# Shaping a nanobody against a minor capsid protein from Amycolatopsis

A phenylalanine on a helix near the target's N-terminus offers a broad aromatic face to any binder. It belongs to a mostly helical site on a minor capsid protein from Amycolatopsis, possibly just one domain of that protein, where leucines and isoleucines mix with polar residues. The binder is a nanobody of 121 residues.

Target sequence: MADDFDAALDAFDDAIRAGLVRGVQEVTEDLKRESQNLVPYDQGDLSRSAKTSMDTSGPTVQGAVSYDTAYAVRQHEETTWRHQDGRTAKYLATPLRANSGRYQEHIAQAIQTETE

Starting nanobody: QVQLVESGGGLVQAGGSLRLSCAASGFTGDPLIIYWYRQAPGKEREWVAAILMVSGLTRYADSVKGRFTISRDNAKNTVYLQMNSLKPEDTAVYYCNVDAFDVLSGFSDYWGQGTQVTVSA

The predicted pose of the binder on its target:
């Protein structure tokens, strides 16, 4: 009886998590494109260094975009989050904030699709 | 700040009805799933019902199917648990639990303080 409850909840959560993973991945790829659009034309090496990554190992799902002609280190909530330098922070933070509502809606739709 | 406000608990005779409310506010993201759990004295907390906020899809524990209905208010972040045909074994503290997601801050899990439901024979 209790095990059946847990199994039902896990199945429900698994579908939600699958939608969340796909939605975050798609939003992360879009963020990369939007960020690259802000990189000045004469900084093509920087623009081409943009990469996406996903962290699905814990209870949360996170995507990241990084510029790495030398390095990029992503942390989801620590001050040790690094961009290559101050120049790249604006290429990520600005489009993320500007599109956050649209991204939220996209992720919700991905979850709805997986749970229908 | 995040607030989960549960209400509607009380004392009721067996066979009666109660409607619990969980009003959720102050989230930085969207509630994804709202759950009801209950805990009777000396027992482990058990799941009762859940609703997926993006679609209205619902799930129920076998012990309450056909008697309890979870629903949402389209105009508010409020979820209800209509409890009919109540039995003494439904006596418990009922908790609202919210899983929320925000694209900037990620996954969050919140619990209300609970509301007492007591069903007398």
């Amino acid at each position: 009886m209790a095990d059946d409850f847990d199994a039902a909840l896990d199945a429900f959560d698994d579908a939600i998590r699958a939608g969340l993973v796909r939605g975050v991945q798609e939003v992360t790829e879009d963020l990369k494109r939007e960020s690259q659009n802000l990189v000045p034309y004469d900084q093509g090496d920087l623009s081409r260094s943009a990469k996406t990554s996903m962290d699905t190992s814990g209870p949360t799902v996170q995507g990241a975009v990084s510029y790495d002609t030398a390095y990029a280190v992503r942390q989801h909530e620590e001050t040790t989050w690094r961009h290559q330098d101050g120049r790249t922070a604006k290429y990520l933070a600005t489009p993320l904030r500007a599109n956050s509502g649209r991204y939220q809606e996209h992720i919700a739709q991905a979850i709805q699709t997986e749970t229908e | 700040q995040v607030q989960l406000v549960e209400s509607g608990g009380g004392l009721v005779q067996a066979g009666g009805s109660l409607r619990l409310s969980c009003a959720a506010s102050g989230f930085t993201g969207d509630p994804l799933i709202i759950y009801w759990y209950r805990q009777a004295p000396g027992k482990e907390r058990e799941w009762v019902a859940a609703i997926l906020m993006v679609s209205g899809l619902t799930r129920y524990a076998d012990s309450v199917k056909g008697r309890f209905t979870i629903s949402r208010d389209n105009a508010k972040n409020t979820v209800y648990l209509q409890m009919n045909s109540l039995k003494p074994e439904d006596t418990a503290v009922y908790y609202c639990n919210v899983d929320a997601f925000d694209v900037l801050s990620g996954f969050s899990d919140y619990w209300g303080q609970g509301t007492q439901v007591t069903v007398s024979a």

Each effect described here rests on how a computer model rates a predicted interface, so neither structures nor outcomes are measured. Numbering is sequential along each chain and follows no antibody scheme.

At the start, binder Ile33 in the first binding loop, CDR1, and Leu52, Leu57 and Arg59 in CDR2 gather around that phenylalanine, target Phe12. CDR3 lies against target Leu20, Leu96 and Ile107, and its backbone hydrogen bonds to target Gln104. Every swap is made in the binder, and each candidate is compared with the reference, the best design so far.

## 1. Pro31 to Ile and Leu32 to Met

With these neighboring CDR1 swaps, predicted affinity increases. Pro31 has no lasting contact, whereas Ile31 lies against target Gln104, Ile107, Ala108 and Ile111. Met32 gives up the contact Leu32 makes with target Ile111, and binder Ser55 gains a hydrogen bond to target Thr115. A branched hydrocarbon suits this largely nonpolar helix face, so Ile31 is the likelier contributor, although neither swap is tested alone. Both carry forward into the new reference.

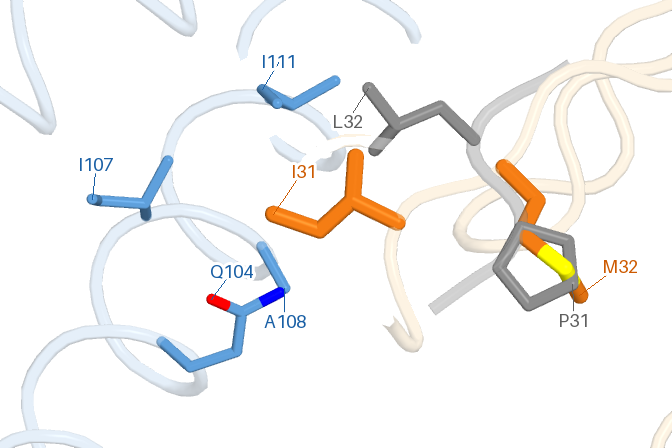
Pro31 to Ile and Leu32 to Met beside target Gln104, Ile107, Ala108 and Ile111, with the old binder overlaid on the new pose, old side chains gray, new ones orange and target residues blue. Dashes in these pictures mark polar contacts in a single prediction; a bond that most other predictions lack is treated as absent in the text.

## 2. Leu57 to Phe and Val103 to Ile

Predicted affinity is lower for this CDR2 and CDR3 pair. Phe57 touches target Phe12 and Thr115, just as leucine does. Ile103 keeps valine's contact with target Ser100 and its backbone hydrogen bond to target Gln104, but loses target Tyr103 and Ile107. The extra bulk brings no new partners here, and the reference stands.

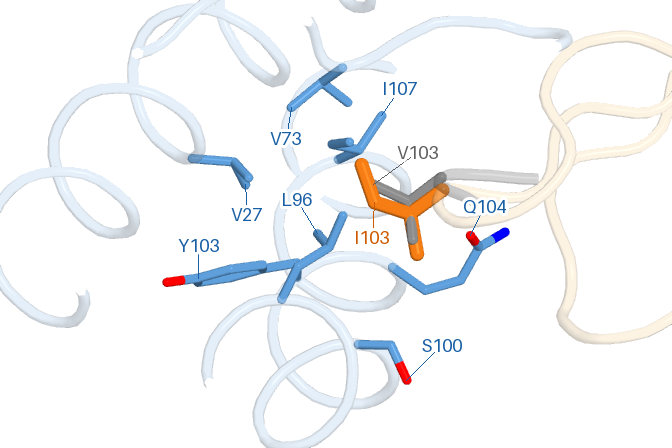
Val103 to Ile near target Ser100, Tyr103, Gln104 and Ile107.

## 3. Ala50 to Tyr and Phe101 to Pro

This candidate is predicted to diminish binding sharply, and it has no reliable pose from which to read new contacts. In the reference, Ala50 in CDR2 makes no consistent contact, while Phe101 in CDR3 rests on target Leu20 and Ile107 and hydrogen bonds to target Gln104 through its backbone. Proline removes the aromatic ring and the backbone NH, either of which could matter, and tyrosine may crowd position 50.

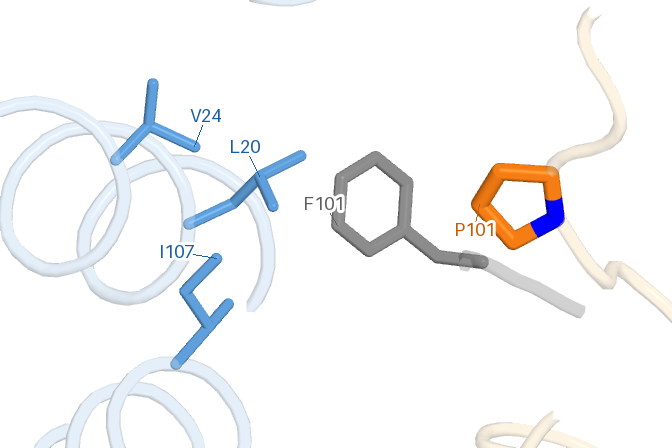
Phe101 to Pro, overlaid on the reference pose, with target Leu20, Val24 and Ile107.

## 4. Ser55 to Lys and Arg59 to Tyr

Predicted affinity decreases steeply with these CDR2 swaps, and the model cannot place the binder with confidence. The reference's Ser55 touches target Gln112 and hydrogen bonds to target Thr115, while Arg59 lies against target Phe12. A long lysine may be unable to mimic serine's short hydroxyl, and tyrosine lacks arginine's charge and flexibility.

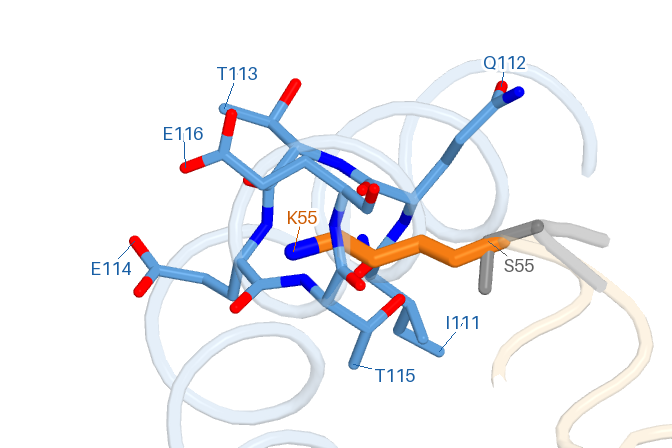
Ser55 to Lys, set on the reference pose, near target Gln112 and Thr115.

## 5. Leu57 to Ser and Val103 to Pro

The result is a much lower predicted affinity, with no dependable pose. Serine removes the hydrocarbon that Leu57 sets against target Phe12 and Thr115. Proline restricts the CDR3 backbone just where Val103 hydrogen bonds to target Gln104. Either could explain the loss.

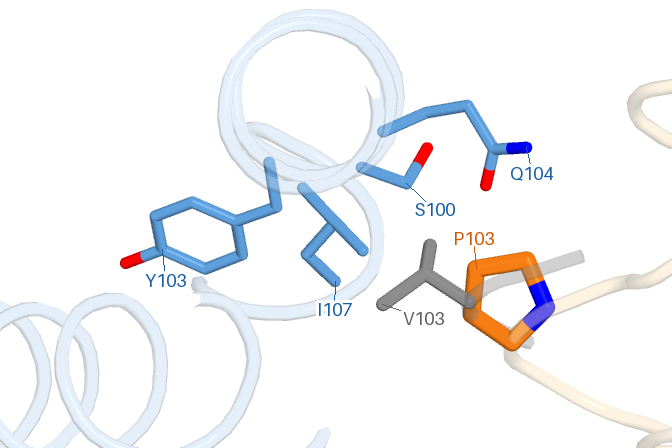
Val103 to Pro, superimposed on the reference pose, with target Ser100, Tyr103, Gln104 and Ile107.

## 6. Ser55 to Phe and Leu104 to Phe

Adding these two rings is predicted to diminish binding greatly, leaving the binder's placement uncertain. Phe55 has no hydroxyl for serine's hydrogen bond to target Thr115. In CDR3, Leu104 sits against target Leu96 and Ser100, where a flat ring may fit less well than a branched chain.

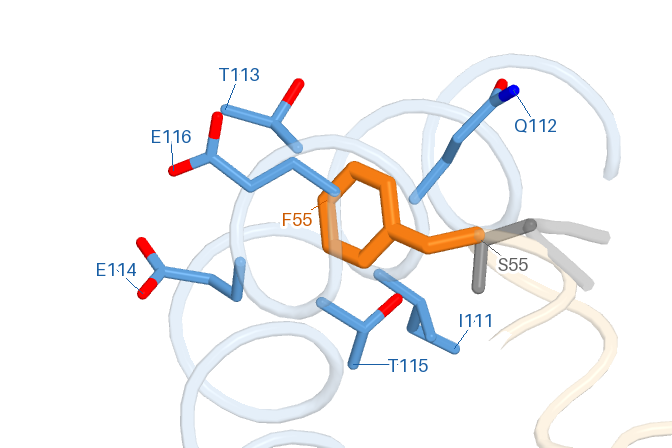
Ser55 to Phe, laid over the reference pose, near target Ile111, Gln112 and Thr115.

## 7. Leu57 to Tyr and Phe101 to Trp

Predicted affinity falls a long way, and no trustworthy pose emerges. Both swaps enlarge residues already in nonpolar contact, Leu57 with target Phe12 and Phe101 with target Leu20 and Ile107. The larger rings also bring polar groups, which these surfaces may accommodate poorly.

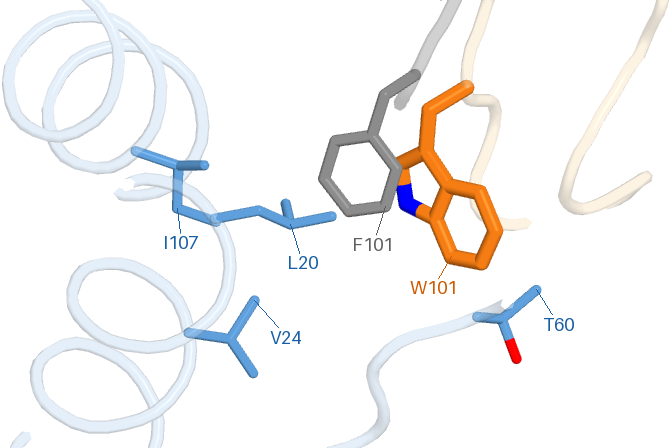
Phe101 to Trp, placed on the reference pose, with target Leu20, Val24, Thr60 and Ile107.

## 8. Asp30 to Asn, Leu57 to Phe and Val103 to Ile

Here predicted affinity is far lower, and the pose is unresolved. This is candidate 2 with one further swap, in CDR1, so Asn30 appears to deepen the loss in that background. Asp30 hydrogen bonds to target Gln104 in the reference. Asparagine can hydrogen bond too, so the contacts leave the size of the drop unexplained.

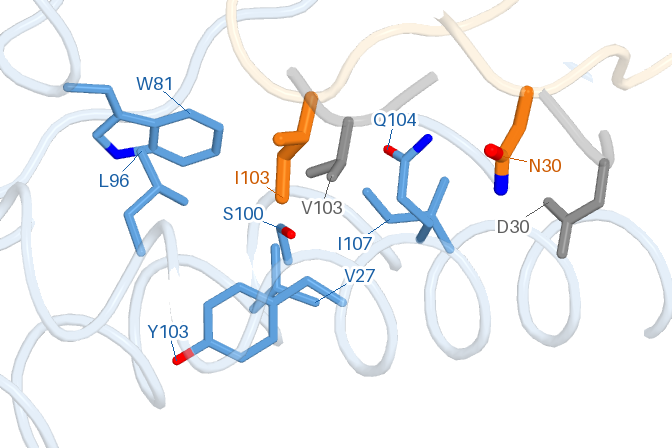
Val103 to Ile and Asp30 to Asn, with target Leu96, Ser100, Tyr103, Gln104 and Ile107.

## 9. Asp102 to Asn, Val103 to Ile and Phe107 to Leu

Together these CDR3 swaps are predicted to boost binding. Asn102, like the aspartate before it, only grazes target Gln104. Ile103 trades target Ile107 for target Leu96, retaining its other contacts and its backbone hydrogen bond. Leu107 loses the contact Phe107 has with target Leu20.

The binder also shifts: Gly29 gains a backbone hydrogen bond to target Gln104, while Phe101 leaves target Leu20. The benefit may come from this new seating, and no single swap can be credited. All three enter the reference.

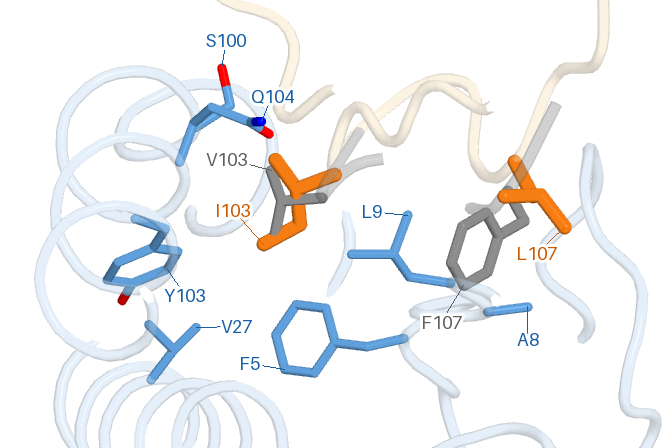
Val103 to Ile and Phe107 to Leu, with target Ser100, Tyr103 and Gln104 among the residues drawn.

## 10. Ala50 to Pro, Phe101 to Gly and Ile103 to Ser

A large decrease in predicted affinity follows, without a credible pose. In the current reference, Ala50 touches target Phe12, Ile103 meets target Leu96, Ser100 and Tyr103, and the backbone at binder positions 101 and 103 bonds to target Gln104. Glycine and serine strip away nonpolar bulk and may loosen CDR3, while proline may distort the base of CDR2.

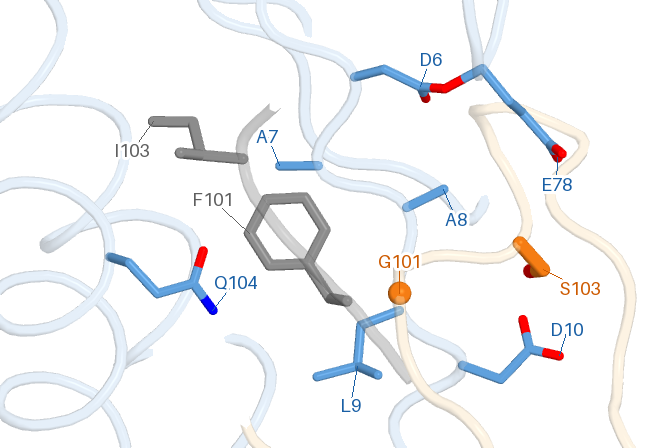
Ile103 to Ser and Phe101 to Gly, overlaid on the reference pose, with target Ala8, Leu9 and Gln104.

## 11. Leu57 to Phe and Ser108 to Gln

Predicted affinity is much lower, and the model settles on no convincing pose. Leu57 now nestles among target Phe12, Asp13, Ile16 and Thr115, whereas Ser108 in CDR3 has no regular partner. Suspicion falls on Phe57, since every candidate carrying it loses ground, though it never appears alone.

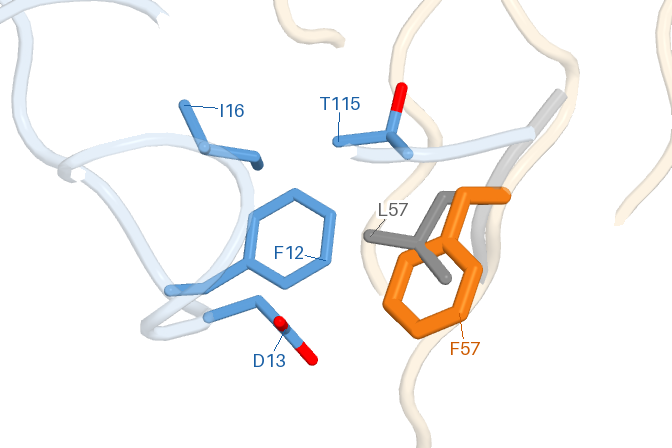
Leu57 to Phe, set on the reference pose, among target Phe12, Asp13, Ile16 and Thr115.

## 12. Ser55 to Leu and Leu107 to Ile

For this pair, predicted affinity decreases. Leu55 still touches target Gln112 but loses serine's packing and hydrogen bond with target Thr115. Ile107 in the binder reaches target Leu20 and Val61, which Leu107 does not. As the pose shifts, binder Tyr35 gains a hydrogen bond to target Asp13, but binder Leu52 leaves target Ile111 and Thr115. The CDR2 losses may outweigh the gains, and neither swap is kept.

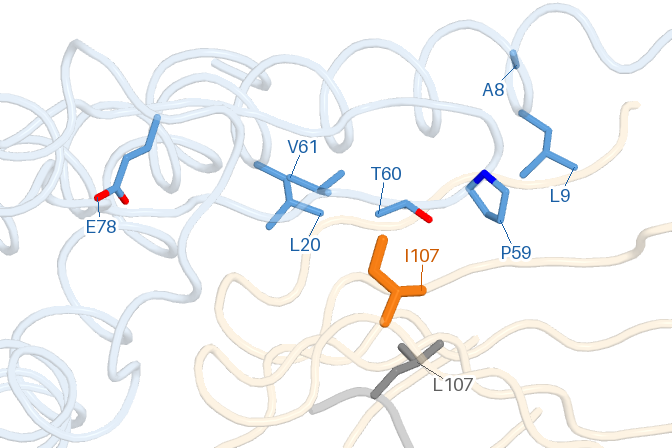
Leu107 to Ile, with target Leu20, Pro59, Thr60 and Val61.

## 13. Ala50 to Met, Phe101 to Met and Ile103 to Trp

These swaps are predicted to diminish binding severely, and they yield no reliable pose. Met50 adds length where alanine already meets target Phe12, and Met101 replaces a rigid ring beside the backbone bond to target Gln104. Trp103 may be too big for isoleucine's place against target Leu96, Ser100 and Tyr103. Hydrophobicity alone seems insufficient.

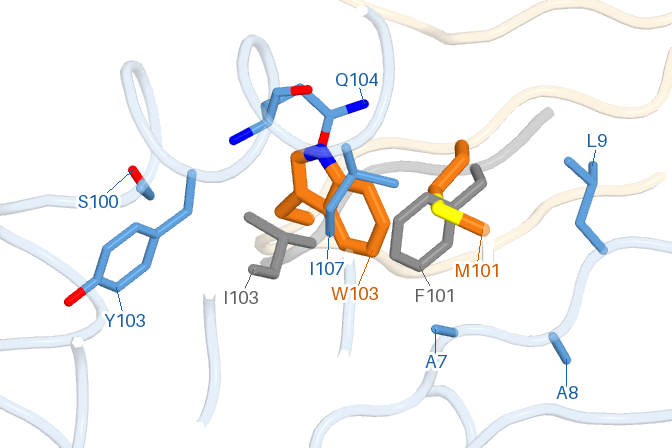
Ile103 to Trp and Phe101 to Met, laid over the reference pose, with target Ser100, Tyr103, Gln104 and Ile107.

## 14. Tyr35 to Lys, Arg59 to Lys and Leu107 to Trp

Predicted affinity drops sharply with one swap in each loop. Tyr35 brushes target Asp10, while Lys35 finds no stable partner. Lys59 stays against target Phe12 but lacks arginine's salt bridge to target Asp13, so keeping the charge does not preserve the interaction. Trp107 gains target Leu20, yet the binder moves and Gly29 loses its bond to target Gln104. The lost polar contacts plausibly contribute.

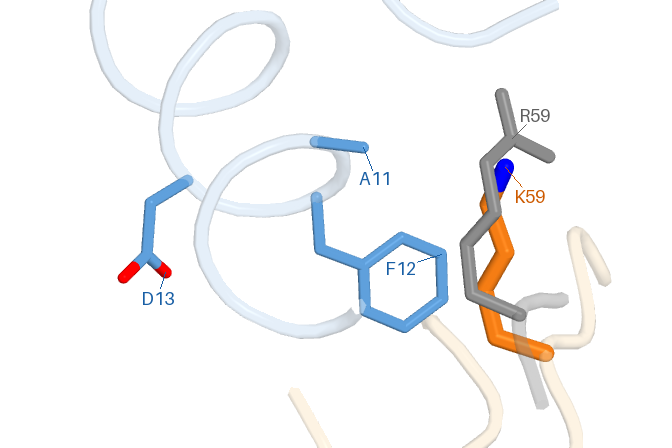
Arg59 to Lys beside target Ala11, Phe12 and Asp13.

## 15. Asp30 to Asn and Thr58 to Ala

This candidate has lower predicted affinity. Asp30 only skims target Gln104, whereas Asn30 hydrogen bonds to target Gln104 and Glu105. In CDR2, Ala58 loses threonine's faint contact with target Phe12. The pose shifts, and binder Val54 adds a backbone bond to target Gln112. These mostly added contacts do not explain the decrease, and the reference is unchanged.

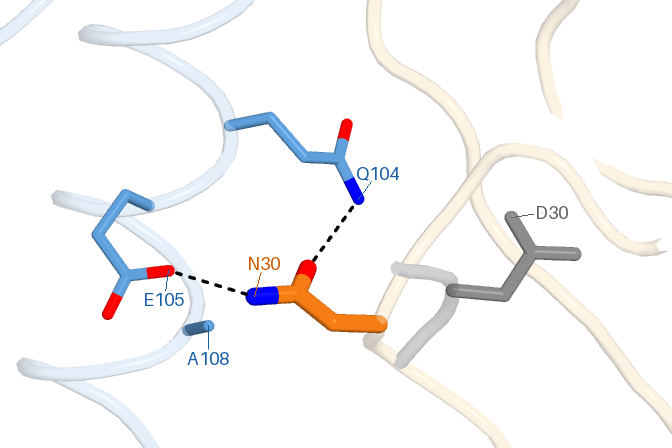
Asp30 to Asn near target Gln104, Glu105 and Ala108.

## 16. Asp30 to Glu, Leu57 to Asn and Arg59 to Lys

Predicted affinity is far lower, with the binder's position left in doubt. Glu30 lengthens a side chain on the fringe of target Gln104. Asn57 puts a polar amide where leucine covers target Phe12 and Ile16, and Lys59 replaces the arginine paired with target Asp13. Disturbing both CDR2 neighbors of target Phe12 is a likely cost.

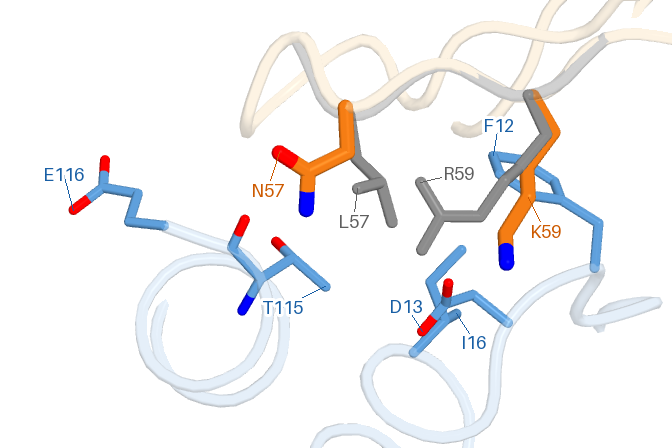
Arg59 to Lys and Leu57 to Asn, superimposed on the reference pose, with target Phe12, Asp13, Ile16 and Thr115.

## 17. Gly29 to Asn and Ile103 to Val

With this CDR1 swap and a return to the starting residue in CDR3, predicted affinity is higher. Asn29 retains glycine's backbone hydrogen bond to target Gln104 and may steady the loop. Val103 gives up target Leu96 and regains target Ile107, keeping its other contacts.

In the shifted pose, binder Tyr35 packs against target Leu9 and Asp13 and hydrogen bonds to the latter. Binder Ser55 loses its bond to target Thr115, and Leu52 leaves target Ile16 and Thr115. The gain belongs to the pair, which becomes part of the reference.

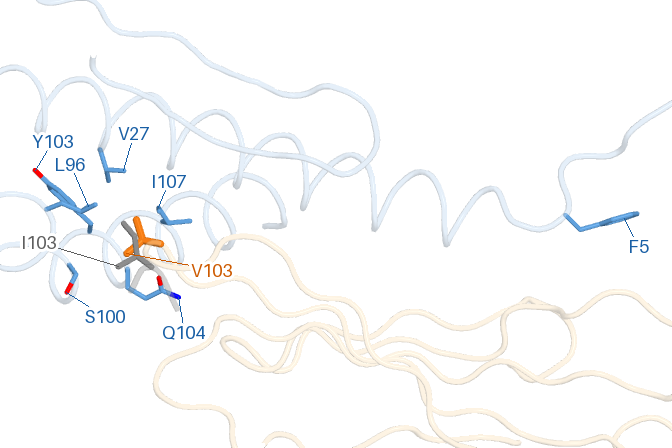
Ile103 to Val, with target Leu96, Ser100, Tyr103, Gln104 and Ile107.

## 18. Val54 to Ile, Arg59 to Glu and Leu104 to Gly

The combination is predicted to diminish binding. In CDR2, Ile54 touches target Ala108 instead of target Gln112, and Glu59 keeps target Phe12 while adding target Ala8. Gly104 has no side chain to replace leucine's packing on target Leu96 and Ser100. Binder Leu52 also leaves target Phe12, and Ser55 leaves target Gln112. Thinner packing is a reasonable explanation, and the swaps are set aside.

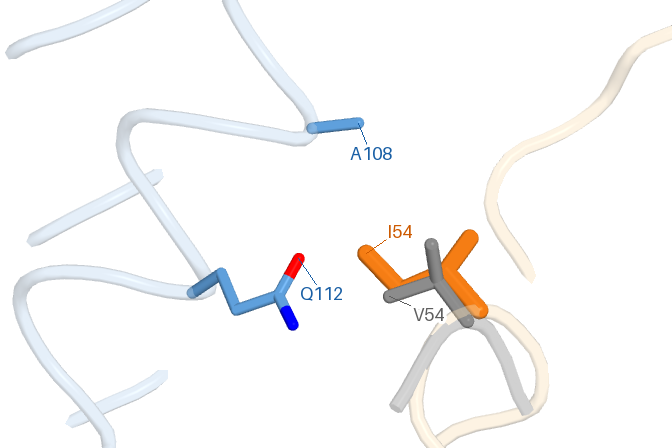
Val54 to Ile near target Ala108 and Gln112.

## What this target wants from a binder

The best design is candidate 17, with a confidently modelled interface and much higher predicted affinity than the start. It carries Asn29, Ile31, Met32, Asn102 and Leu107.

Final nanobody: QVQLVESGGGLVQAGGSLRLSCAASGFTNDIMIIYWYRQAPGKEREWVAAILMVSGLTRYADSVKGRFTISRDNAKNTVYLQMNSLKPEDTAVYYCNVDAFNVLSGLSDYWGQGTQVTVSA

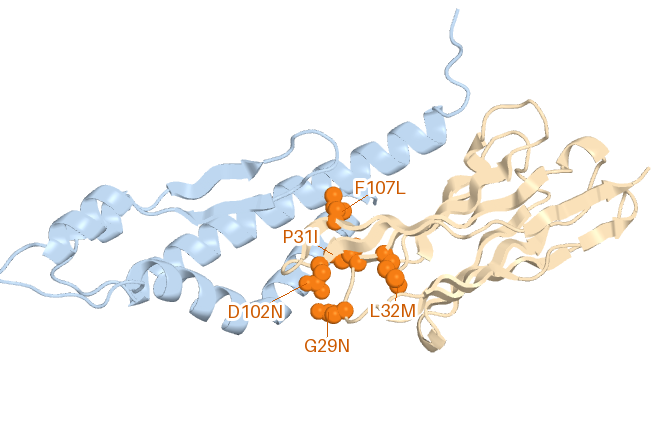
The whole final complex, with the target pale blue, the binder pale orange and side chains that differ from the start as orange spheres.

The predictions favor compact nonpolar side chains around target Phe12, supplied by binder Ile33, Ala50, Leu52 and Leu57, with Arg59 alongside. Binder Ile31 covers the helix face at target Ile107, Ala108 and Ile111. In CDR3, they favor Phe101 against target Leu20, Val24 and Ile107, a small branched residue at 103, and leucines at 104 and 107, which reach target Leu96 and Leu20 respectively.

The favored polar contacts center on target Gln104, which bonds to the binder's backbone at positions 29, 101 and 103. Binder Tyr35 offers a hydrogen bond to target Asp13, and a small serine at 55 sits beside target Gln112.

The predictions argue against proline in the contacting stretch of CDR3, aromatic or polar replacements for binder Leu57, larger residues at 50 and 55, and replacing Asp30, Arg59, Phe101 or Leu104. Because the swaps come in groups, these cautions are inferences, but together they point to close fit over added bulk.